Minibinder design against a Brachybacterium HIT family hydrolase

The target was a HIT family diadenosine tetraphosphate hydrolase from Brachybacterium.

Target sequence: MRWPRTSTIARRGGGRCRTGEAESLLSPAHTLAVPNEHAVTIHDASAEALQAVLLLAQEVARAMETSLGARGVNALNASGPGSDQSAPHLHLHVIPRWQGDGLDTWPSTVSNRQIDDDWFDEVRACLVP

Starting binder sequence: SEKDVYLIVPLKDKDGKEKNVPIPLNYKDGKTTPKEYGDVYFDEDFEVDLDDLDLDEESEAIYKKMLEALKKILESQ

Here is the predicted structure of the unmutated complex.
Amino acid sequence: MRWPRTSTIARRGGGRCRTGEAESLLSPAHTLAVPNEHAVTIHDASAEALQAVLLLAQEVARAMETSLGARGVNALNASGPGSDQSAPHLHLHVIPRWQGDGLDTWPSTVSNRQIDDDWFDEVRACLVP
Amino acid sequence: SEKDVYLIVPLKDKDGKEKNVPIPLNYKDGKTTPKEYGDVYFDEDFEVDLDDLDLDEESEAIYKKMLEALKKILESQ
């Protein structure tokens, strides 16, 4: 597997550093689960690669609970333009969490994107064979 | 079927240089096992042979603790 050169692929809102030189760790033991199969986003990964990555994330989350006392976990993926994807290879962040740990997972604002009212029917049509 | 996966640990070495430490694993038929790697070593004293990575002391301690727990989980499958 080939990970792009480094730290220029990591980014944090609100932080002074916008590169991988910046803190890529949101919390202690923050790790990444990554398939060897080349896929840039969740859109083009095989089902088996996604299953393997998610299972690994589950196992790591359990290890975080037993070894570090982390009672919560965020499993996060950024895929594609506009998502702040930090590297052009699929990766799933596994971020251990503790009550009162100071990390804000969910922004207080919502998207300003407007879409047509028929979006639900359009999306559903793409999912039904 | 069978897929190779990696757990990537973004850590710093003693010189402060950032490293993405890859831990290779193999997924097959719903089970995940360590791969030779560079092997990930799950021995009694240290779960991963990190002597070539020269990590800072705090990062190494956290990493070792988490990997030991991961090893036990993988062995119980």

All structures and binding outcomes here were computed, and none was measured.

In the first step, our model estimated that N20E boosted binding. N20, in the binder's second strand, had no stable contact, whereas E20 rested against target A10. The pose shifted, bringing binder Y63 against target T31 and binder M66 against target V60, so the benefit may have come from the new seating as much as from the glutamate. This design became the reference.

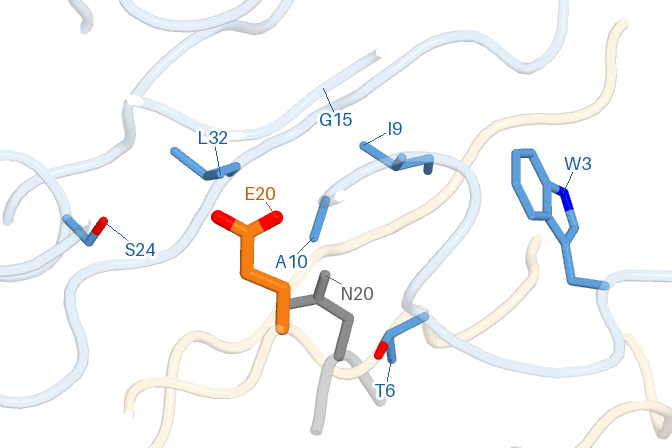
N20E near target I9, A10 and S24, with the old side chain gray, the new one orange and target residues blue. Here and below, any dashes link polar atoms that lie close in one sampled model; the text follows the consensus of the predictions, so the two can differ.

The L7Y variant was predicted to bind far worse. L7, in the binder's first strand, had nestled against target T31 and V60, and with tyrosine the model could not place the binder reliably. A large polar ring was probably a poor fit for this mostly nonpolar spot. The reference kept L7.

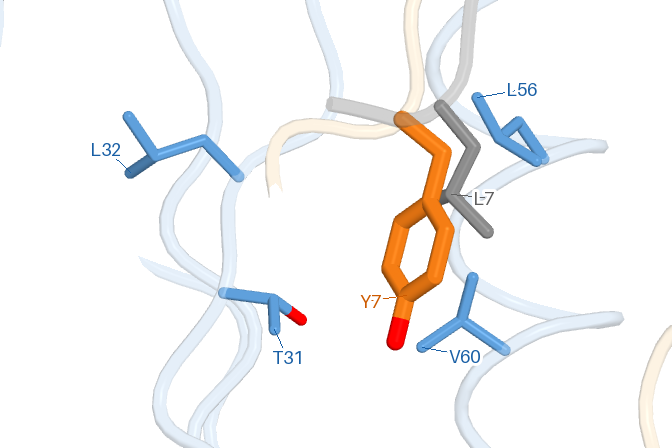
L7Y with target T31, L32, L56 and V60.

E18R compromised predicted affinity and was dropped. E18, in the second strand, only grazed target S24, while R18 reached target A22. The pose moved, and the contacts of binder Y63 with target T31 and binder M66 with target V60 disappeared. Those losses may have outweighed what arginine added.

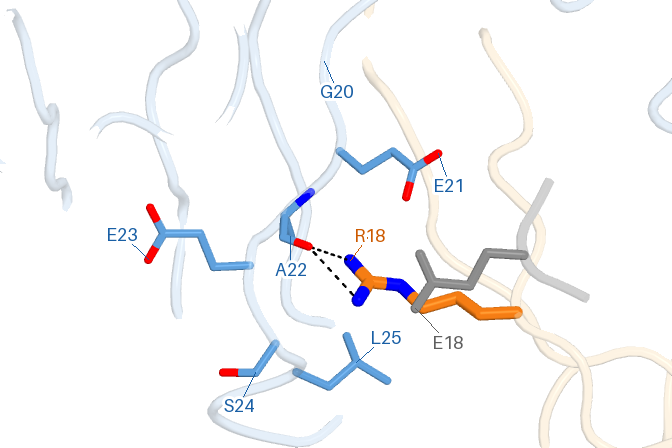
E18R with target A22, E23, S24 and L25.

Our model estimated that M66V sharply diminished binding. From the binder's first helix, M66 had reached target V60, A63, M64 and L68, but the variant had no dependable pose. Valine is shorter and less suited to a helix, and likely could not span this hydrophobic patch. Methionine stayed.

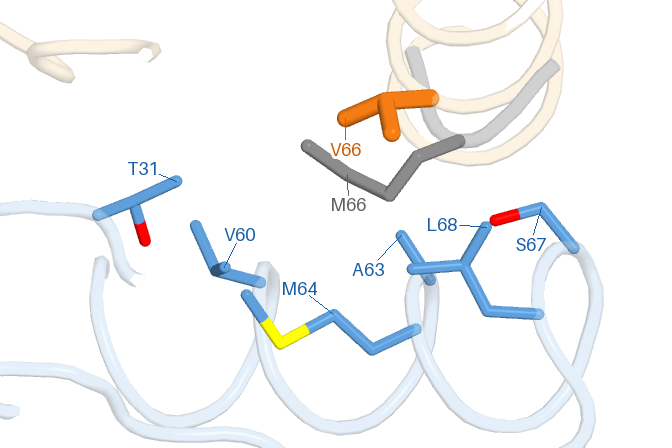
M66V with target V60, A63, M64 and L68.

The variant combining L7I and Y27V was predicted to bind far worse and was discarded. L7 had met target T31 and V60, and Y27, in the second strand, had covered target A52 and L55. With the two beta-branched replacements, the binder's placement became uncertain. Either the new shape at position 7 or the lost ring at 27 could have been responsible.

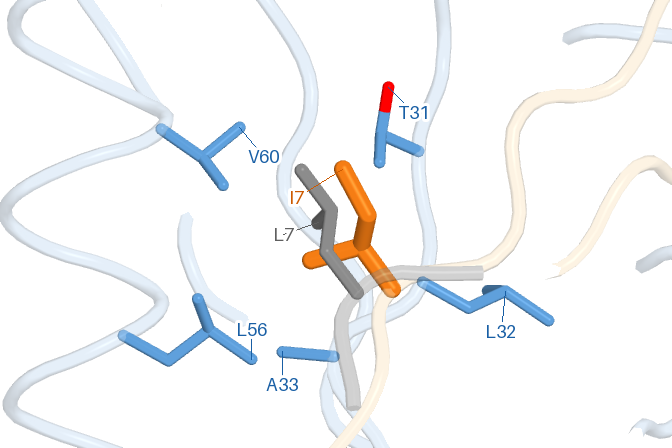
L7I with target T31, A33, L56 and V60.

Y63E severely compromised predicted affinity. Y63, in the first helix, had lain across target A29, H30 and T31 and hydrogen-bonded to the H30 backbone. No reliable complex emerged with glutamate, which presumably could not replace the ring's broad surface and brought a charge that is costly to bury. The change was rejected.

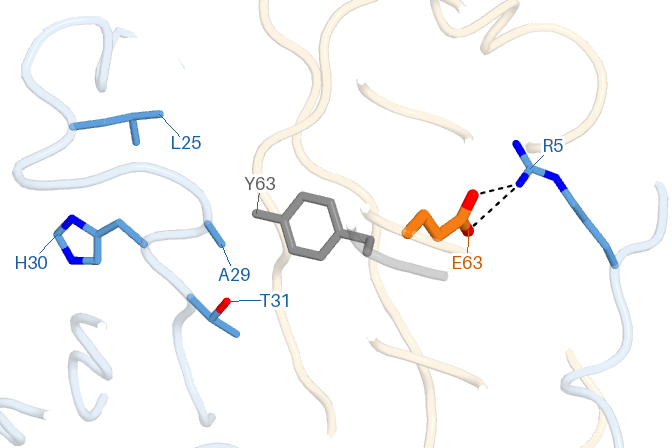
Y63E with target A29, H30 and T31.

Our model estimated that L74Y greatly diminished binding. L74, late in the first helix, had leaned on target E59, and the variant could not be positioned with confidence. The ring may have been too bulky, though this contact hardly explained so large a loss. Leucine was retained.

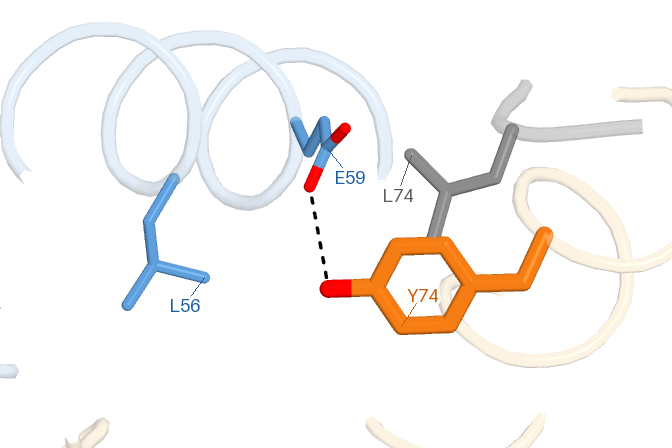
L74Y with target L56 and E59.

The D43N variant was predicted to bind better and became the reference. Neither residue made lasting contact with the target from this binder loop. The change removed a negative charge, but the contacts did not explain the gain.

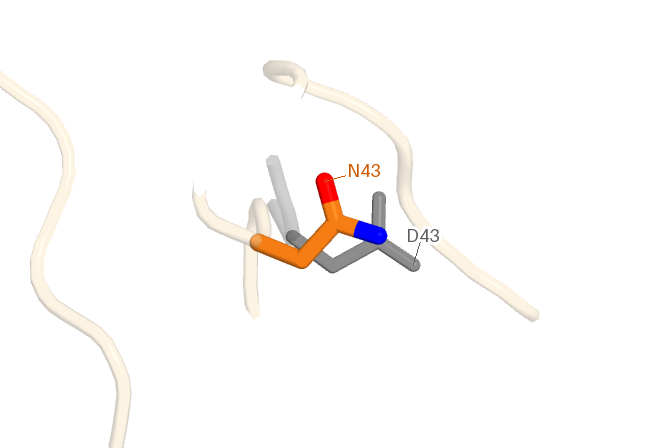
D43N, with no target residue close enough to be drawn.

L7H badly compromised predicted affinity and was set aside. In place of leucine's contacts with target T31 and V60, histidine left the binding mode unresolved. Together with L7Y, this suggested that the site tolerated polar rings poorly.

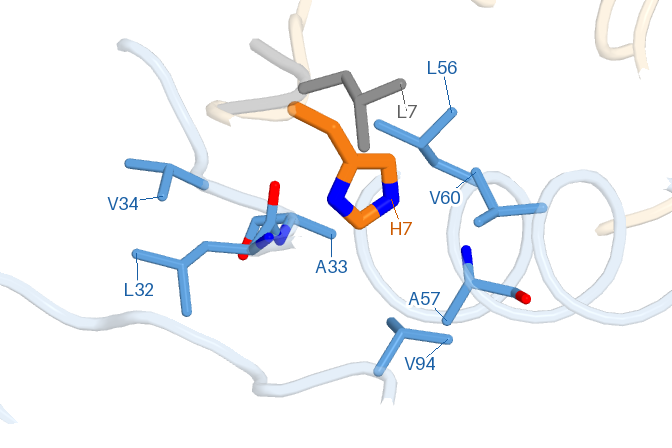
L7H, laid onto the earlier design's pose, with target A33, V34, L56 and V60.

Our model estimated that I73V left binding about the same. Both side chains touched target E59, R62 and A63 from the first helix, so isoleucine's extra carbon appeared dispensable. The reference kept I73.

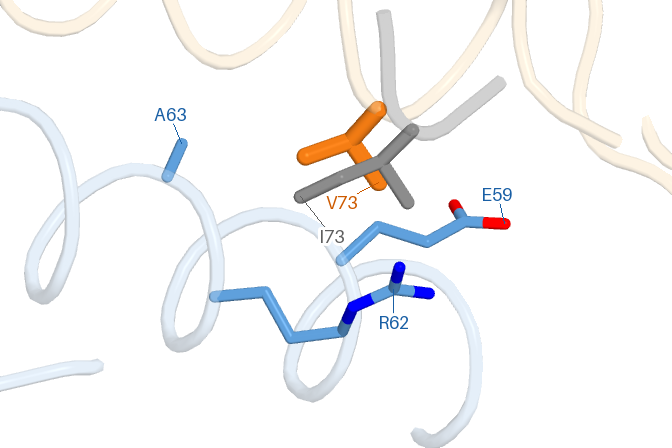
I73V with target E59, R62 and A63.

The Y27F variant was predicted to bind worse. F27 preserved tyrosine's contacts with target A52 and L55 and added target E48 and Q51, but binder M66 lost touch with target V60. That loss may have mattered, or the hydroxyl may have suited these polar neighbors. Tyrosine stayed.

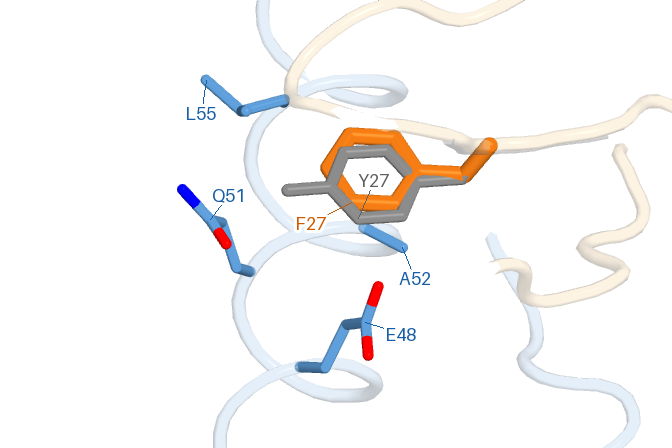
Y27F with target E48, Q51, A52 and L55, the old binder laid onto the new pose.

L25M compromised predicted affinity and was not kept. From the binder's second strand, both leucine and methionine met target L56, so the contacts gave no clear reason. The branched, less flexible leucine may simply have fitted more snugly.

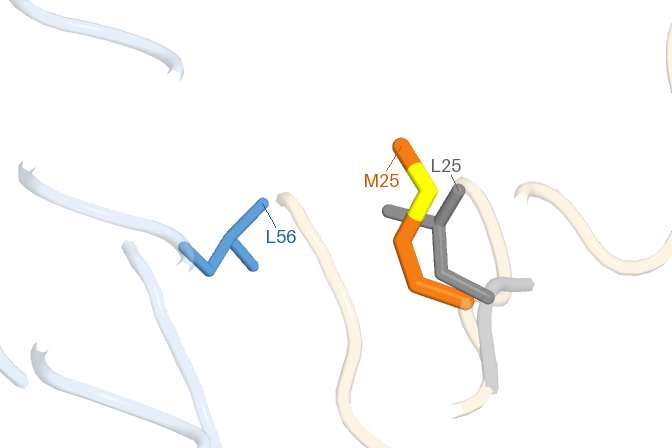
Binder L25M with target L56, the old binder laid onto the new pose.

Our model estimated that P10M made little difference to binding. P10, in the first strand, had touched target L25 and H30. M10 also reached target E23, S24 and L32 and formed a backbone hydrogen bond with target H30, while binder K12 and E18 engaged target L25. However, binder Y63 lost its hold on target A29, H30 and T31. The gains and losses seemed to cancel, and the reference stood.

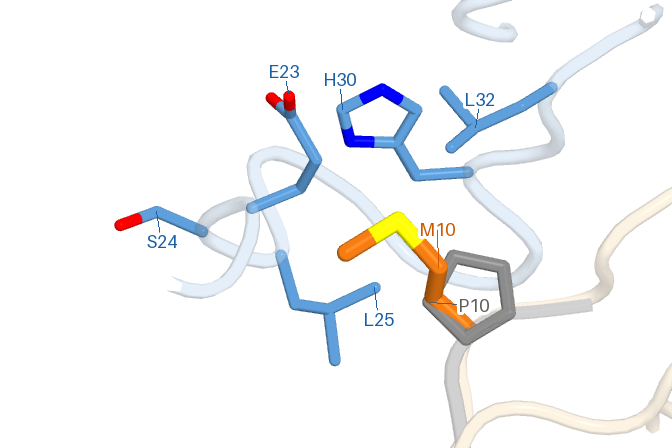
P10M with target E23, S24, L25, H30 and L32, the old binder laid onto the new pose.

The variant combining P10K and E18V was predicted to bind better and became the reference. Unlike proline, lysine has a backbone NH to donate, and K10 paired with the backbone of target H30. It also hydrogen-bonded to the backbone of target S24 and lay against target H30 and L32. V18 skimmed target E23 and L25, much as E18 had skimmed E23 and S24. In the shifted pose, binder L7 gained target A33 and L56 and binder K12 gained target L25, while binder Y63 let go of target A29, H30 and T31. Neither change could be credited alone.

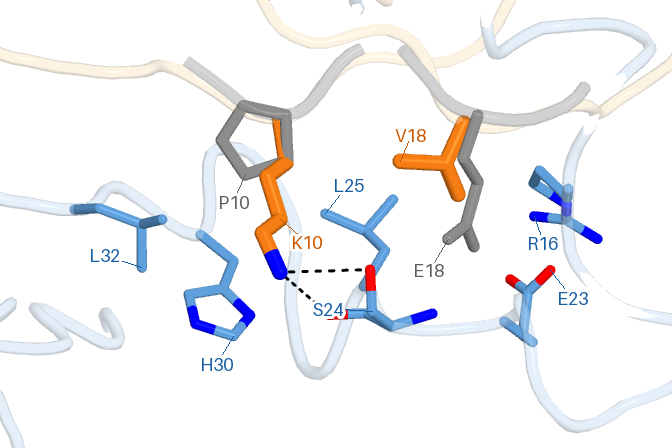
P10K and E18V with target E23, S24, L25, H30 and L32, the old binder laid onto the new pose.

K10N left predicted affinity roughly intact. N10 kept the backbone pairing with target H30 and hydrogen-bonded to that backbone through its side chain, but gave up lysine's contacts with target S24 and L32. Binder V18 picked up target A22 and binder E20 picked up target T8, while binder I62 left target A29. Lysine thus did not appear essential, though it remained in the reference.

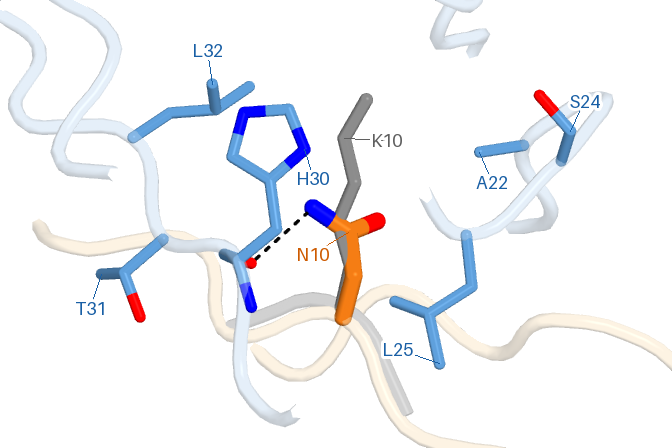
K10N with target S24, H30, T31 and L32.

Our model estimated that K12E and Y27F together diminished binding. E12, in the first strand, touched target L25 as lysine had, F27 added target Q51 to its contacts with A52 and L55, and the pose shifted. Y27F had already been unfavorable alone, so the effect of the charge reversal was unclear. Neither change was kept.

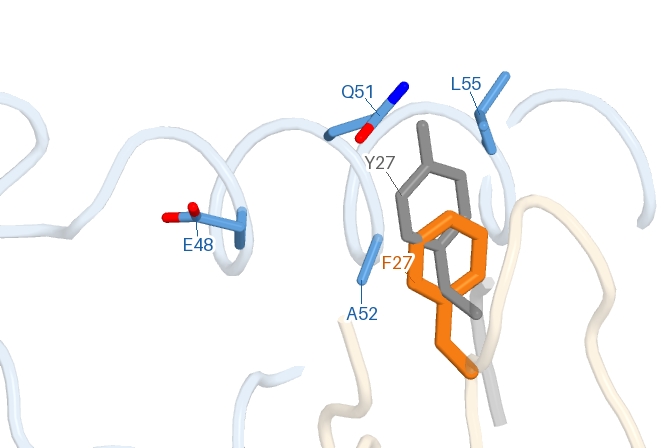
Y27F with target E48, Q51, A52 and L55.

The F42Y variant was predicted to bind about the same and was not adopted. Neither ring had a persistent target contact from this binder loop, which probably left the hydroxyl little to do. Binder E20 gained a contact with target A22, to no evident benefit.

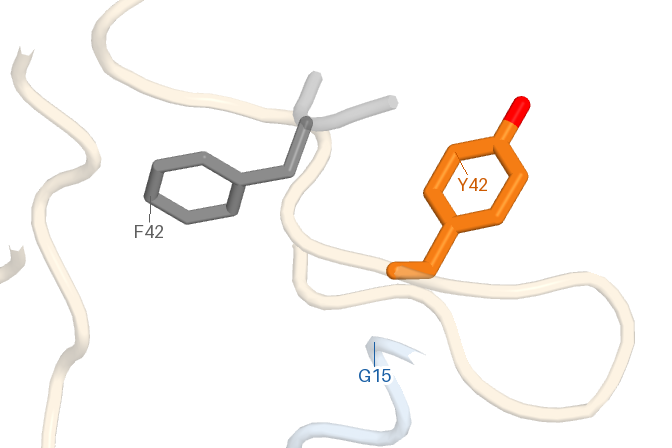
F42Y near target G15, the old binder laid onto the new pose.

A69G largely spared predicted affinity. A69, in the first helix, had sat against target A63, whereas glycine only brushed target A63, T66 and S67. Binder L70 lost target A63, but binder K65 gained a hydrogen bond to target S67 and contact with L68, and binder V18 met target L25. These may have offset the missing methyl group. Alanine stayed.

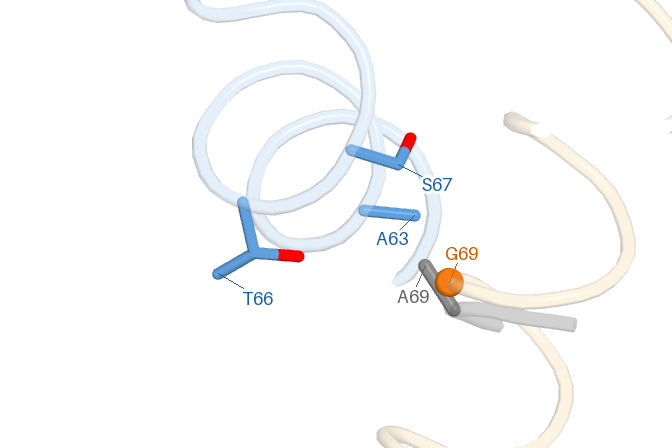
A69G with target A63, T66 and S67.

Our model estimated that L25Q diminished binding. Glutamine scarcely reached target L56, the leucine's hydrophobic partner, and the pose shifted. Binder V5, V9 and M66 gained target V53, A29 and L68 respectively, but binder K3 lost its salt bridge with target E37 and its contact with E48, and binder D4 no longer rested on target N36. As with L25M, a longer, more flexible side chain seemed a poorer match for target L56. The change was dropped.

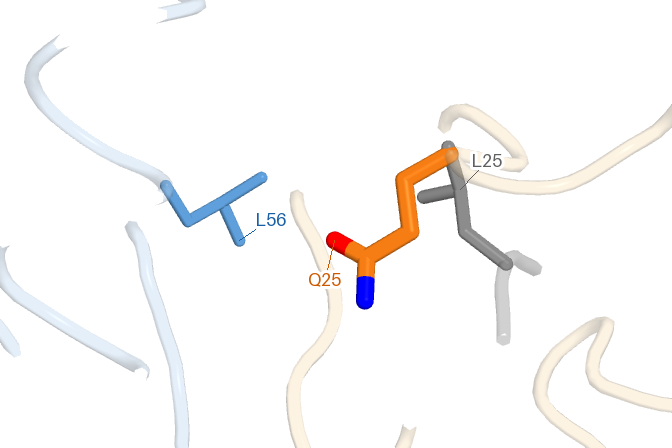
Binder L25Q with target L56, the old binder laid onto the new pose.

The best design overall carried P10K, E18V, N20E and D43N. It was predicted to bind far better than the start, with a confidently modelled interface.

Final binder sequence: SEKDVYLIVKLKDKDGKVKEVPIPLNYKDGKTTPKEYGDVYFNEDFEVDLDDLDLDEESEAIYKKMLEALKKILESQ

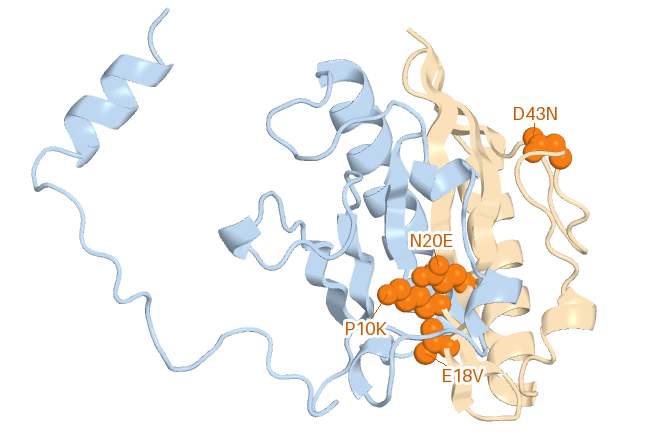
The final complex, with the target pale blue, the binder pale orange and the side chains that differ from the start as orange spheres.

Overall, the predictions favored a binder strand paired along the target's own, with the backbones of binder positions 4, 6, 8 and 10 bonded to target N36, V34, L32 and H30, and binder K3 forming a salt bridge with target E37. Position 10 accepted lysine or asparagine, and lysine with V18 was preferred to proline with E18. Beside the strand, target A52, L55, L56 and V60 called for well-fitted nonpolar surfaces, supplied by binder V5, L7, L25 and Y27. The binder's helix did best with a long hydrophobic residue at 66 and leucine at 74, while 69 and 73 tolerated smaller side chains. E20 and N43 were also favored, for less certain reasons.

The predictions argued against polar rings at binder position 7, methionine or glutamine at 25, phenylalanine at 27, valine at 66, tyrosine at 74 and arginine at 18. Glutamate at 63 was strongly disfavored too, though it was tried only while Y63 still lay against target A29, H30 and T31.